Designing a nanobody against bacterial aspartate ammonia-lyase

A glutamate on a helix puts a negative charge beside a hydrophobic patch on our target, bacterial aspartate ammonia-lyase. Every structure and outcome here comes from computation, and none from an experiment.

Target: MKISSNLTGIAGAHYVSAILSQKGFIAMLTSRNTKGIDILVSSENSFKSVGIQIKANRDSRRKGWLLSKKDENIESENLIYCFVNLKANELPDVYIVPSQLVAKTLKEEYQIWLNTPGKKGQARNDNPMRMFFANDEQLNKWEIIENLII

Starting nanobody: QVQLVESGGGSVQAGGSLRLSCVASGDTRYILSFGWFRQAPGKEREGVAALLQFVGRTYYADSVKGRFTVSLDNAKNTVYLQMNSLKPEDTALYYCAASLVYALPKLDPSKAKYWGQGTQVTVSA

A model of the two together, with the target as the first chain:
């Protein structure tokens, strides 16, 4: 059974919320009108909280997620991206990346792409599309979220 | 793939100050925390200070709070440890460490992925 793009995002958010809840954190899914934050995470023993933005895809071998120019400008000390790769018969992979690192990575890689002519020497045109490619060093690093709350 | 090189150690009388530097080179993009650790002769390596990149949080061992300050110069990929009001018990070999996660807030040396070679600090009475 194939998962639709809408259900892909829902599955990603529920998976991350379940993992954080199992680890003993209060993980609250936000309403559909709360832009830029899909999960609010806190602790029973702390007043600190972390916002999580979920980006989910399916069976991406390159660990790539579609983002936009807006993501270059989201730099919050308390906002973390969880990039979720849903797999058919395996548990999802989750890459956990601070929003400031995402923004920096997107800016740097887009400028390189923009300044690199195409295969036929053609100039690149500015556009709003961005792609984030995760690094294996970011896989399942839940302590990035945990150590911001405790 | 990440190299850490400390400098700035030396000898100083009690009450004096020193500033240690740690230059990070190589593939530093994924470093999320830096730490300073120290080891005195006959003792175990202990955490001194930590800094979380991007979020601006710093952590200190109780023995150095108010005397030591950790900072980062992103343009130079250099982490500093400013040590003021030095005491003889601060005498140790000081190590810079780095981690790819926010793991160093508890000053646990097992969570560091990269280590420098160390720089000696000696504080005479």
């Amino acid at each position: 059974m194939k998962i639709s793009s809408n259900l892909t995002g829902i599955a990603g958010a529920h998976y991350v919320s379940a993992i954080l809840s199992q680890k003993g954190f209060i993980a609250m899914l936000t309403s559909r009108n709360t832009k830029g934050i899909d999960i609010l995470v806190s602790s029973e023993n702390s007043f600190k909280s972390v916002g999580i933005q979920i980006k989910a895809n399916r069976d991406s071998r390159r660990k790539g997620w579609l983002l936009s120019k807006k993501d270059e400008n989201i730099e919050s000390e308390n906002l973390i991206y969880c990039f979720v790769n849903l797999k058919a018969n395996e548990l999802p992979d989750v890459y956990i990346v601070p929003s400031q690192l995402v923004a920096k990575t997107l800016k740097e890689e887009y400028q390189i792409w923009l300044n690199t002519p195409g295969k036929k020497g053609q100039a690149r045109n500015d556009n709003p599309m961005r792609m984030f490619f995760a690094n294996d060093e970011q896989l399942n690093k839940w302590e990035i979220i945990e150590n911001l709350i405790i | 793939q990440v190299q850490l090189v400390e400098s700035g150690g030396g000898s100083v009388q009690a009450g004096g100050s020193l500033r240690l530097s740690c230059v990070a080179s190589g593939d530093t993009r994924y470093i999320l925390s830096f730490g300073w650790f120290r080891q005195a002769p006959g003792k175990e390596r202990e955490g001194v200070a930590a800094l979380l990149q991007f979020v601006g949080r710093t952590y200190y061992a109780d023995s150095v709070k108010g005397r030591f300050t950790v900072s980062l110069d992103n343009a130079k990929n250099t982490v500093y440890l400013q040590m003021n009001s030095l005491k003889p018990e601060d005498t140790a070999l000081y190590y810079c460490a780095a981690s790819l996660v926010y793991a160093l807030p508890k000053l646990d040396p097992s969570k560091a992925k990269y280590w420098g070679q160390g720089t000696q600090v000696t504080v005479s009475a």

That glutamate is E137, and the patch includes P98, L101, I144 and L148. Numbering runs sequentially along each chain, with no antibody scheme. Substitutions are always in the nanobody, and each candidate is compared with the working design, the best so far.

1. Q: In CDR2, R57 lies against target L148 and hydrogen-bonds to its backbone and to N78, near the like charge of K48. Y59 has no lasting contact. What does R57K+Y59T do? A: Predicted affinity is far lower, and the nanobody cannot be placed reliably. Lysine keeps the charge but may not reproduce arginine's spread of hydrogen bonds; Y59T could also contribute.

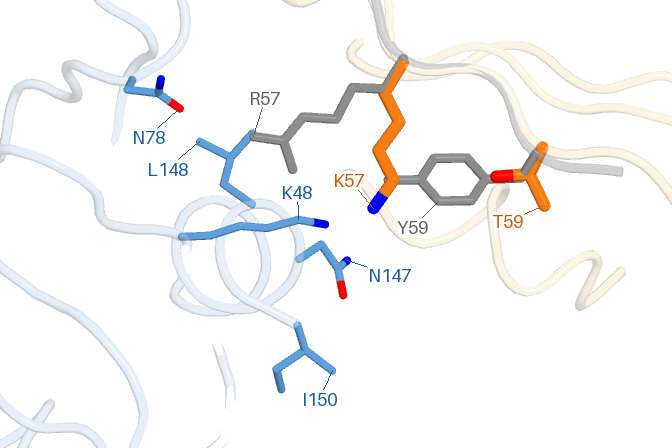
R57K+Y59T near target K48, N78 and L148, with old side chains gray, new ones orange and target residues blue. Each close-up shows one of several predicted models, with close polar atoms joined by dashes; a bond that most other predictions lack is treated as absent in the text.

2. Q: F54, also in CDR2, rests on target Q100 and L101, its backbone hydrogen-bonded to Q100. How does F54R+Y59S fare? A: It is predicted to bind far more weakly, with no dependable pose. A charged side chain probably suits L101 poorly, though Y59 changes too.

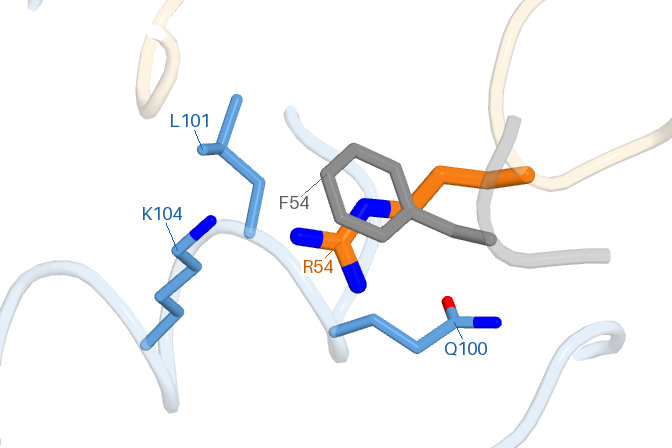
F54R beside target Q100, L101 and K104.

3. Q: Y30 in CDR1 touches target N135 and Q138. Y102 in CDR3 covers P98, I144 and L148, with a backbone hydrogen bond to N147. What follows from Y30W+Y102M? A: The modelled interaction gets weaker. W30 additionally reaches L101 and F132, and nanobody L100 and K113 gain contacts, but M102 loses L148. Covering the hydrophobic patch may matter more than those gains.

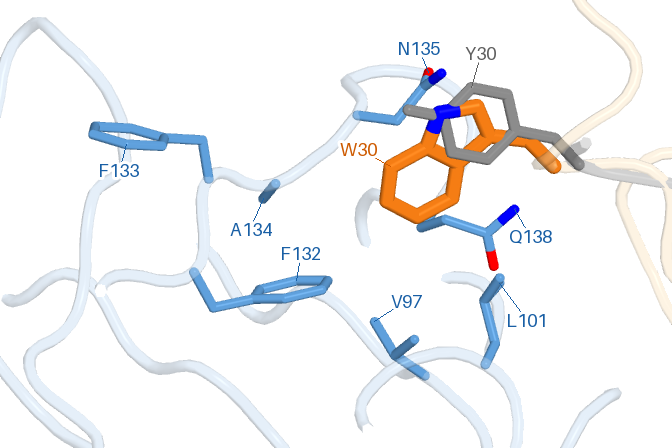
Y30W among target L101, F132, N135 and Q138.

4. Q: R29 in CDR1 touches target L101 and forms a salt bridge with E109; K113 in CDR3 forms one with E137. What about R29Y+K113I? A: The candidate underperforms badly in silico, and its placement is uncertain. Neither new residue can form a salt bridge, but the two losses cannot be weighed separately.

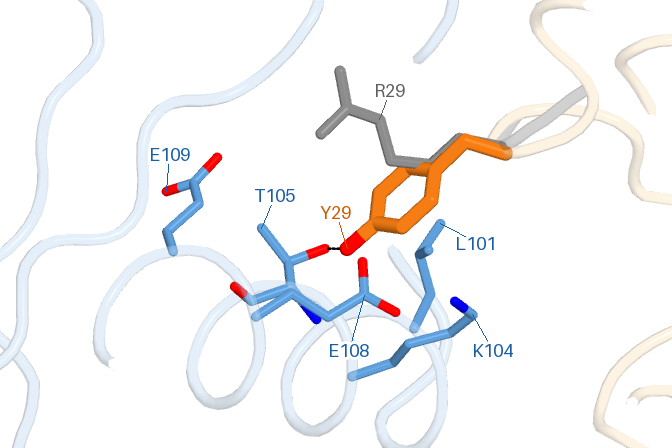
R29Y near target L101 and E109.

5. Q: What if F54, on target Q100 and L101, and the non-contacting Y59 both become aliphatic, in F54L+Y59I? A: We expect a much weaker binder, and no trustworthy complex emerges. Hydrophobicity alone may be insufficient at 54, or Y59 may support the loop.

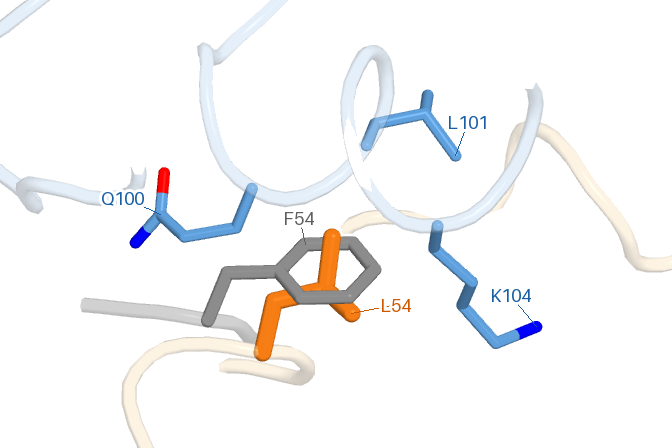
F54L beside target Q100, L101 and K104.

6. Q: R29Q+F54V replaces the partner of target E109 and the ring on Q100 and L101. Which way does it go? A: Predicted affinity falls steeply, leaving the binding mode unresolved. Y59 is intact this time, which raises suspicion that valine is too short, though the charge at 29 is also gone.

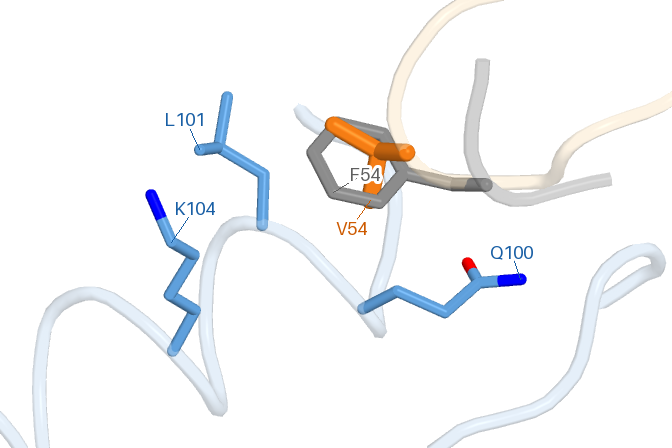
F54V beside target Q100, L101 and K104.

7. Q: In CDR3, L100 leans on target E137 and P105 just grazes N147. What does L100N+P105K bring? A: It is predicted to bind more tightly and becomes the working design. N100 hydrogen-bonds to E137, while K105 lies against N147 and bonds to the backbones of N147 and I150, despite nearby K48. Nanobody Y30 now reaches E137, and Y102 trades its N147 hydrogen bond for packing. Both new residues plausibly suit these polar partners, so neither takes sole credit.

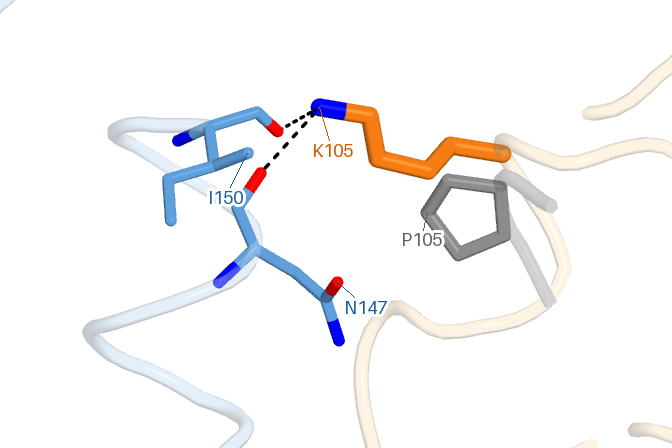
P105K beside target N147 and I150.

8. Q: F54 sits on target Q100 and L101, and Y102 on P98, I144, N147 and L148. How does F54T+Y102L compare? A: The modelled interaction gets far weaker, with no settled orientation. Smaller, branched side chains probably cannot replace the broad surfaces of two rings.

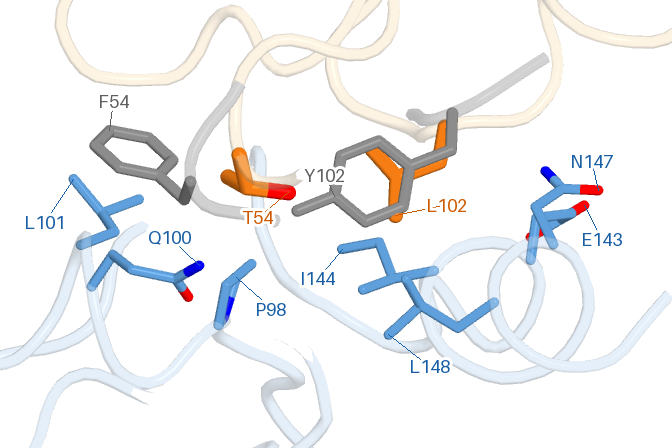
F54T+Y102L near target P98, L101, I144 and L148.

9. Q: F54G+K105P removes the side chain on target Q100 and L101 and restores proline beside N147 and I150. What happens? A: Predicted binding is much weaker, and the pose is unreliable. Proline cannot donate lysine's hydrogen bonds, but the starting design docks with it, so glycine is the likelier reason the pose is lost.

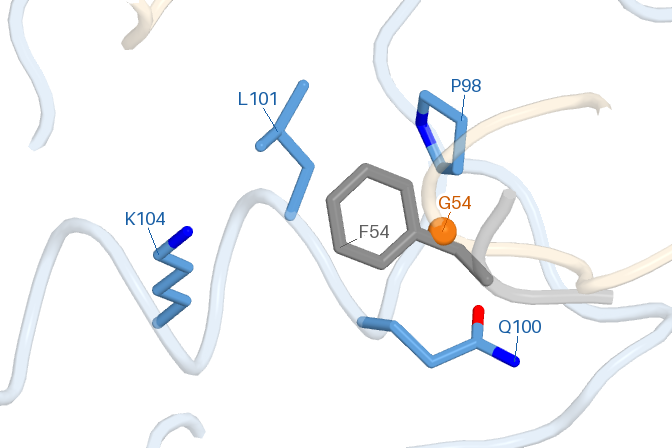
F54G near target P98, Q100 and L101.

10. Q: Y30 now hydrogen-bonds to target N135 and touches E137 and Q138, while F54 still rests on Q100 and L101. What of Y30L+F54M? A: It underperforms in silico. M54 keeps the ring's contacts, perhaps through its length and flexibility. L30 lacks a hydroxyl for N135 and loses Q138, and nanobody V55 and R57 each lose a contact with L148. Either substitution could be responsible.

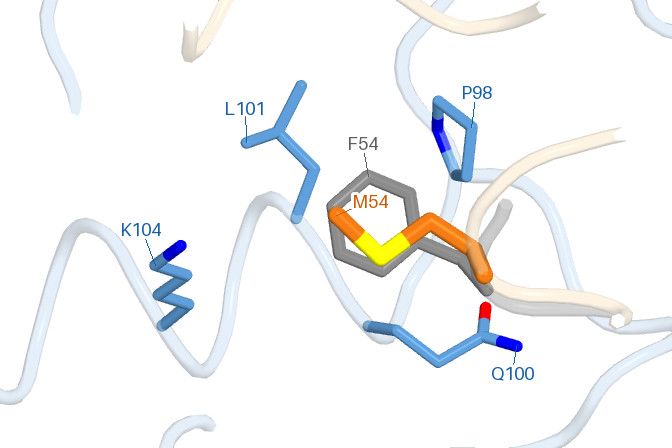
F54M near target P98, Q100 and L101.

11. Q: R29 pairs with target E109, and L107 in CDR3 has no regular partner. What does R29F+L107G do? A: This is expected to be a far weaker binder. F29 gives up the salt bridge and settles on L101, K104 and T105, while nanobody Y102 regains its backbone bond to N147 in place of packing. These contacts hardly explain so large a drop; glycine may loosen CDR3.

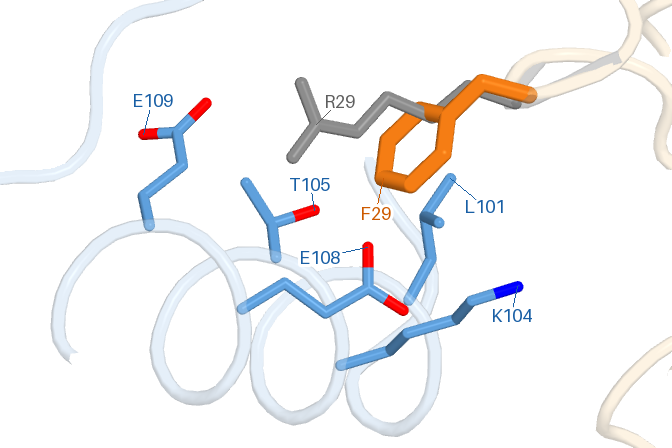
R29F near target L101, K104, T105 and E109.

12. Q: Y102R+K113Y exchanges the ring on target P98, I144, N147 and L148 and the lysine paired with E137. What is the result? A: Predicted affinity is much lower, with no credible docking. The pair would put a charge on the hydrophobic patch and remove one from beside the glutamate, both plausibly costly.

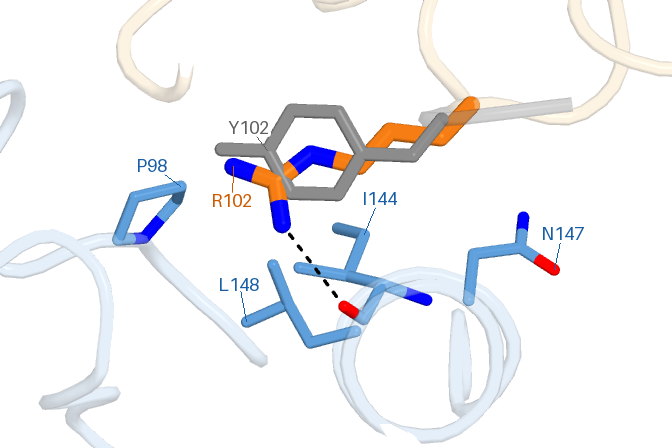
Y102R near target P98, I144, N147 and L148.

13. Q: With F54 on target Q100 and L101, and N100 bonded to E137, how does F54G+N100P behave? A: It underperforms heavily in silico and cannot be positioned with confidence. Glycine again offers no side chain for packing, and proline cannot donate a hydrogen bond to E137.

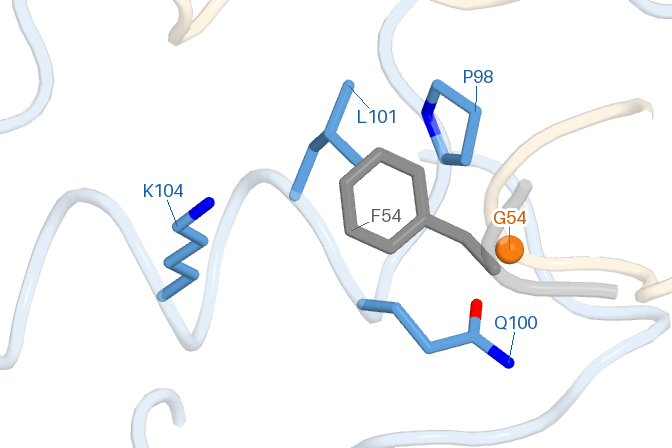
F54G near target P98, Q100 and L101.

14. Q: R29 still pairs with target E109, and S99 in CDR3 makes no persistent contact. What about R29F+S99D? A: The modelled interaction gets stronger, and both substitutions join the working design. F29 now lies on N135, while D99 stays off the target. Nanobody V101 gains a backbone hydrogen bond to N147, though Y30 loses its N135 bond and Y102 its N147 packing. D99 may act through loop shape. Since R29F also appears in candidate 11, its companion substitution evidently matters.

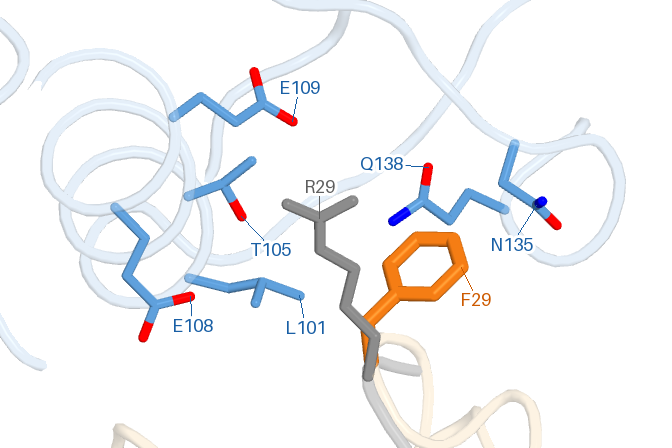
R29F near target L101, E109 and N135.

15. Q: Neither F34 in CDR1 nor Q53 in CDR2 holds a contact with the target. What does F34M+Q53R do? A: Predicted affinity is about the same, and the working design stays. Neither new residue engages the target. Nanobody Y30 recovers its hydrogen bond to N135 while N100 loses one to the E137 backbone, perhaps an even trade.

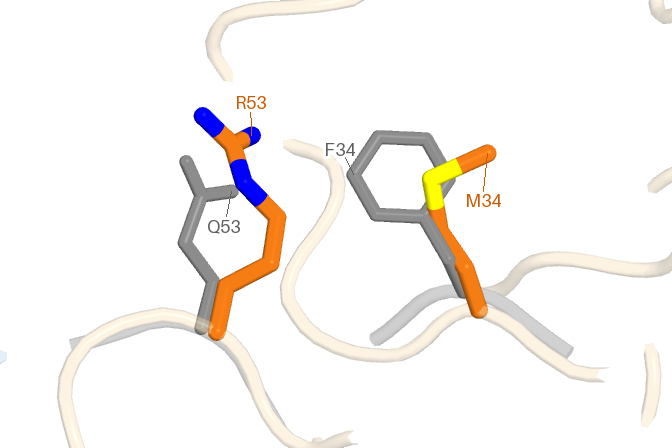
F34M+Q53R, with no target residue near enough to draw.

16. Q: S33 in CDR1, like Q53, has no stable target partner. And S33A+Q53R? A: The modelled interaction is essentially unchanged, so neither is kept. The same hydrogen bonds are traded, and both positions remain out of contact, which probably explains their tolerance.

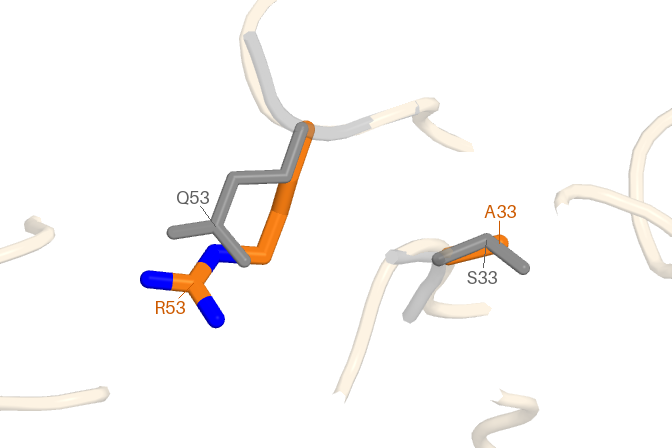
S33A+Q53R, with no target residue near enough to draw.

17. Q: N100 bonds to both the side chain and backbone of target E137, and Y102 covers P98, I144 and L148. Where does N100T+Y102S lead? A: It is predicted to bind far more weakly, and its pose is doubtful. Serine keeps a hydroxyl but little surface for the patch, and threonine may be too short for asparagine's bonds.

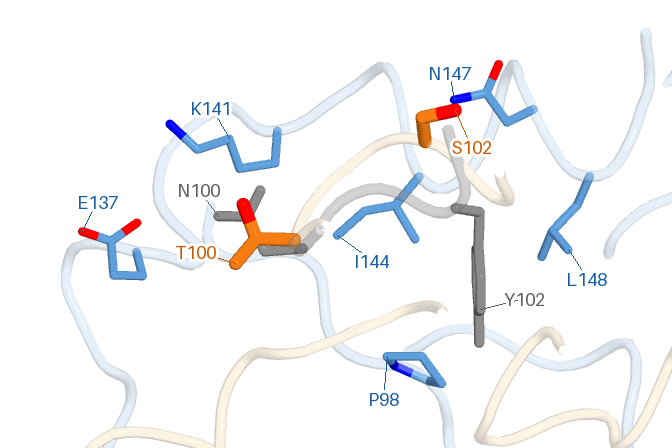
N100T+Y102S laid onto the working design's pose, near target P98, E137, I144 and L148.

18. Q: L52 in CDR2 brushes target L148. V101 in CDR3 nestles against K141, E143 and I144, its backbone bonded to N147. What does L52I+V101T do? A: Predicted affinity drops sharply. I52 makes no lasting contact, and T101 keeps only K141 and I144. Nanobody F29 gains K104, but Y30 loses E137, V55 loses L148 and F54 loses its hydrogen bond to Q100. A hydroxyl near I144, or altered branching at 52, may shift the whole fit.

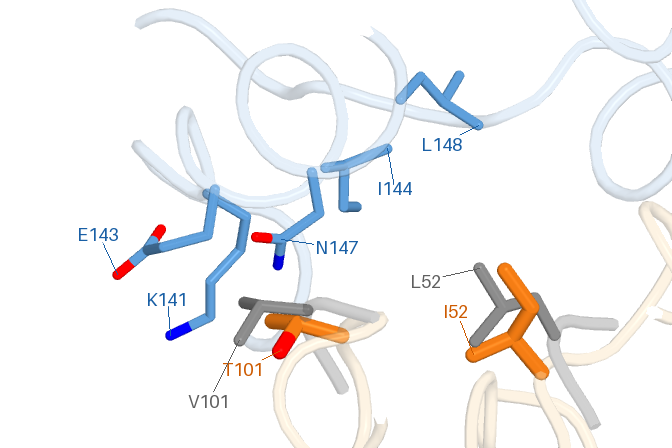
L52I+V101T near target K141, E143, I144 and L148.

The best design overall is candidate 14, carrying R29F+S99D+L100N+P105K. It has a confidently modelled interface and is expected to be a much stronger binder than the start.

Final nanobody: QVQLVESGGGSVQAGGSLRLSCVASGDTFYILSFGWFRQAPGKEREGVAALLQFVGRTYYADSVKGRFTVSLDNAKNTVYLQMNSLKPEDTALYYCAADNVYALKKLDPSKAKYWGQGTQVTVSA

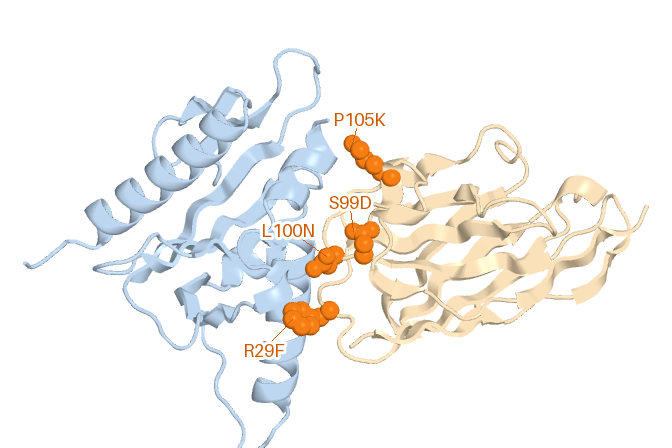
The final complex, with the target pale blue, the nanobody pale orange and the substituted side chains as orange spheres.

What does this target want? The predictions favor aromatic rings at nanobody 54, over target Q100 and L101, and at 102, over P98, I144 and L148, with hydrophobic L32, V55 and V101 around them. At the polar rim they favor nanobody N100 and K113 facing E137, Y30 alongside it, K105 reaching the N147 and I150 backbones, and R57 bonding to N78 and the L148 backbone. The salt bridge to E109 appears dispensable when F29 comes with D99.

They disfavor small or charged residues in place of the two rings, glycine at 107 alongside F29, and even the conservative pair L52I+V101T. Positions 33, 34 and 53 tolerate the changes tried. Because all substitutions come in pairs, these preferences for individual positions remain inferences.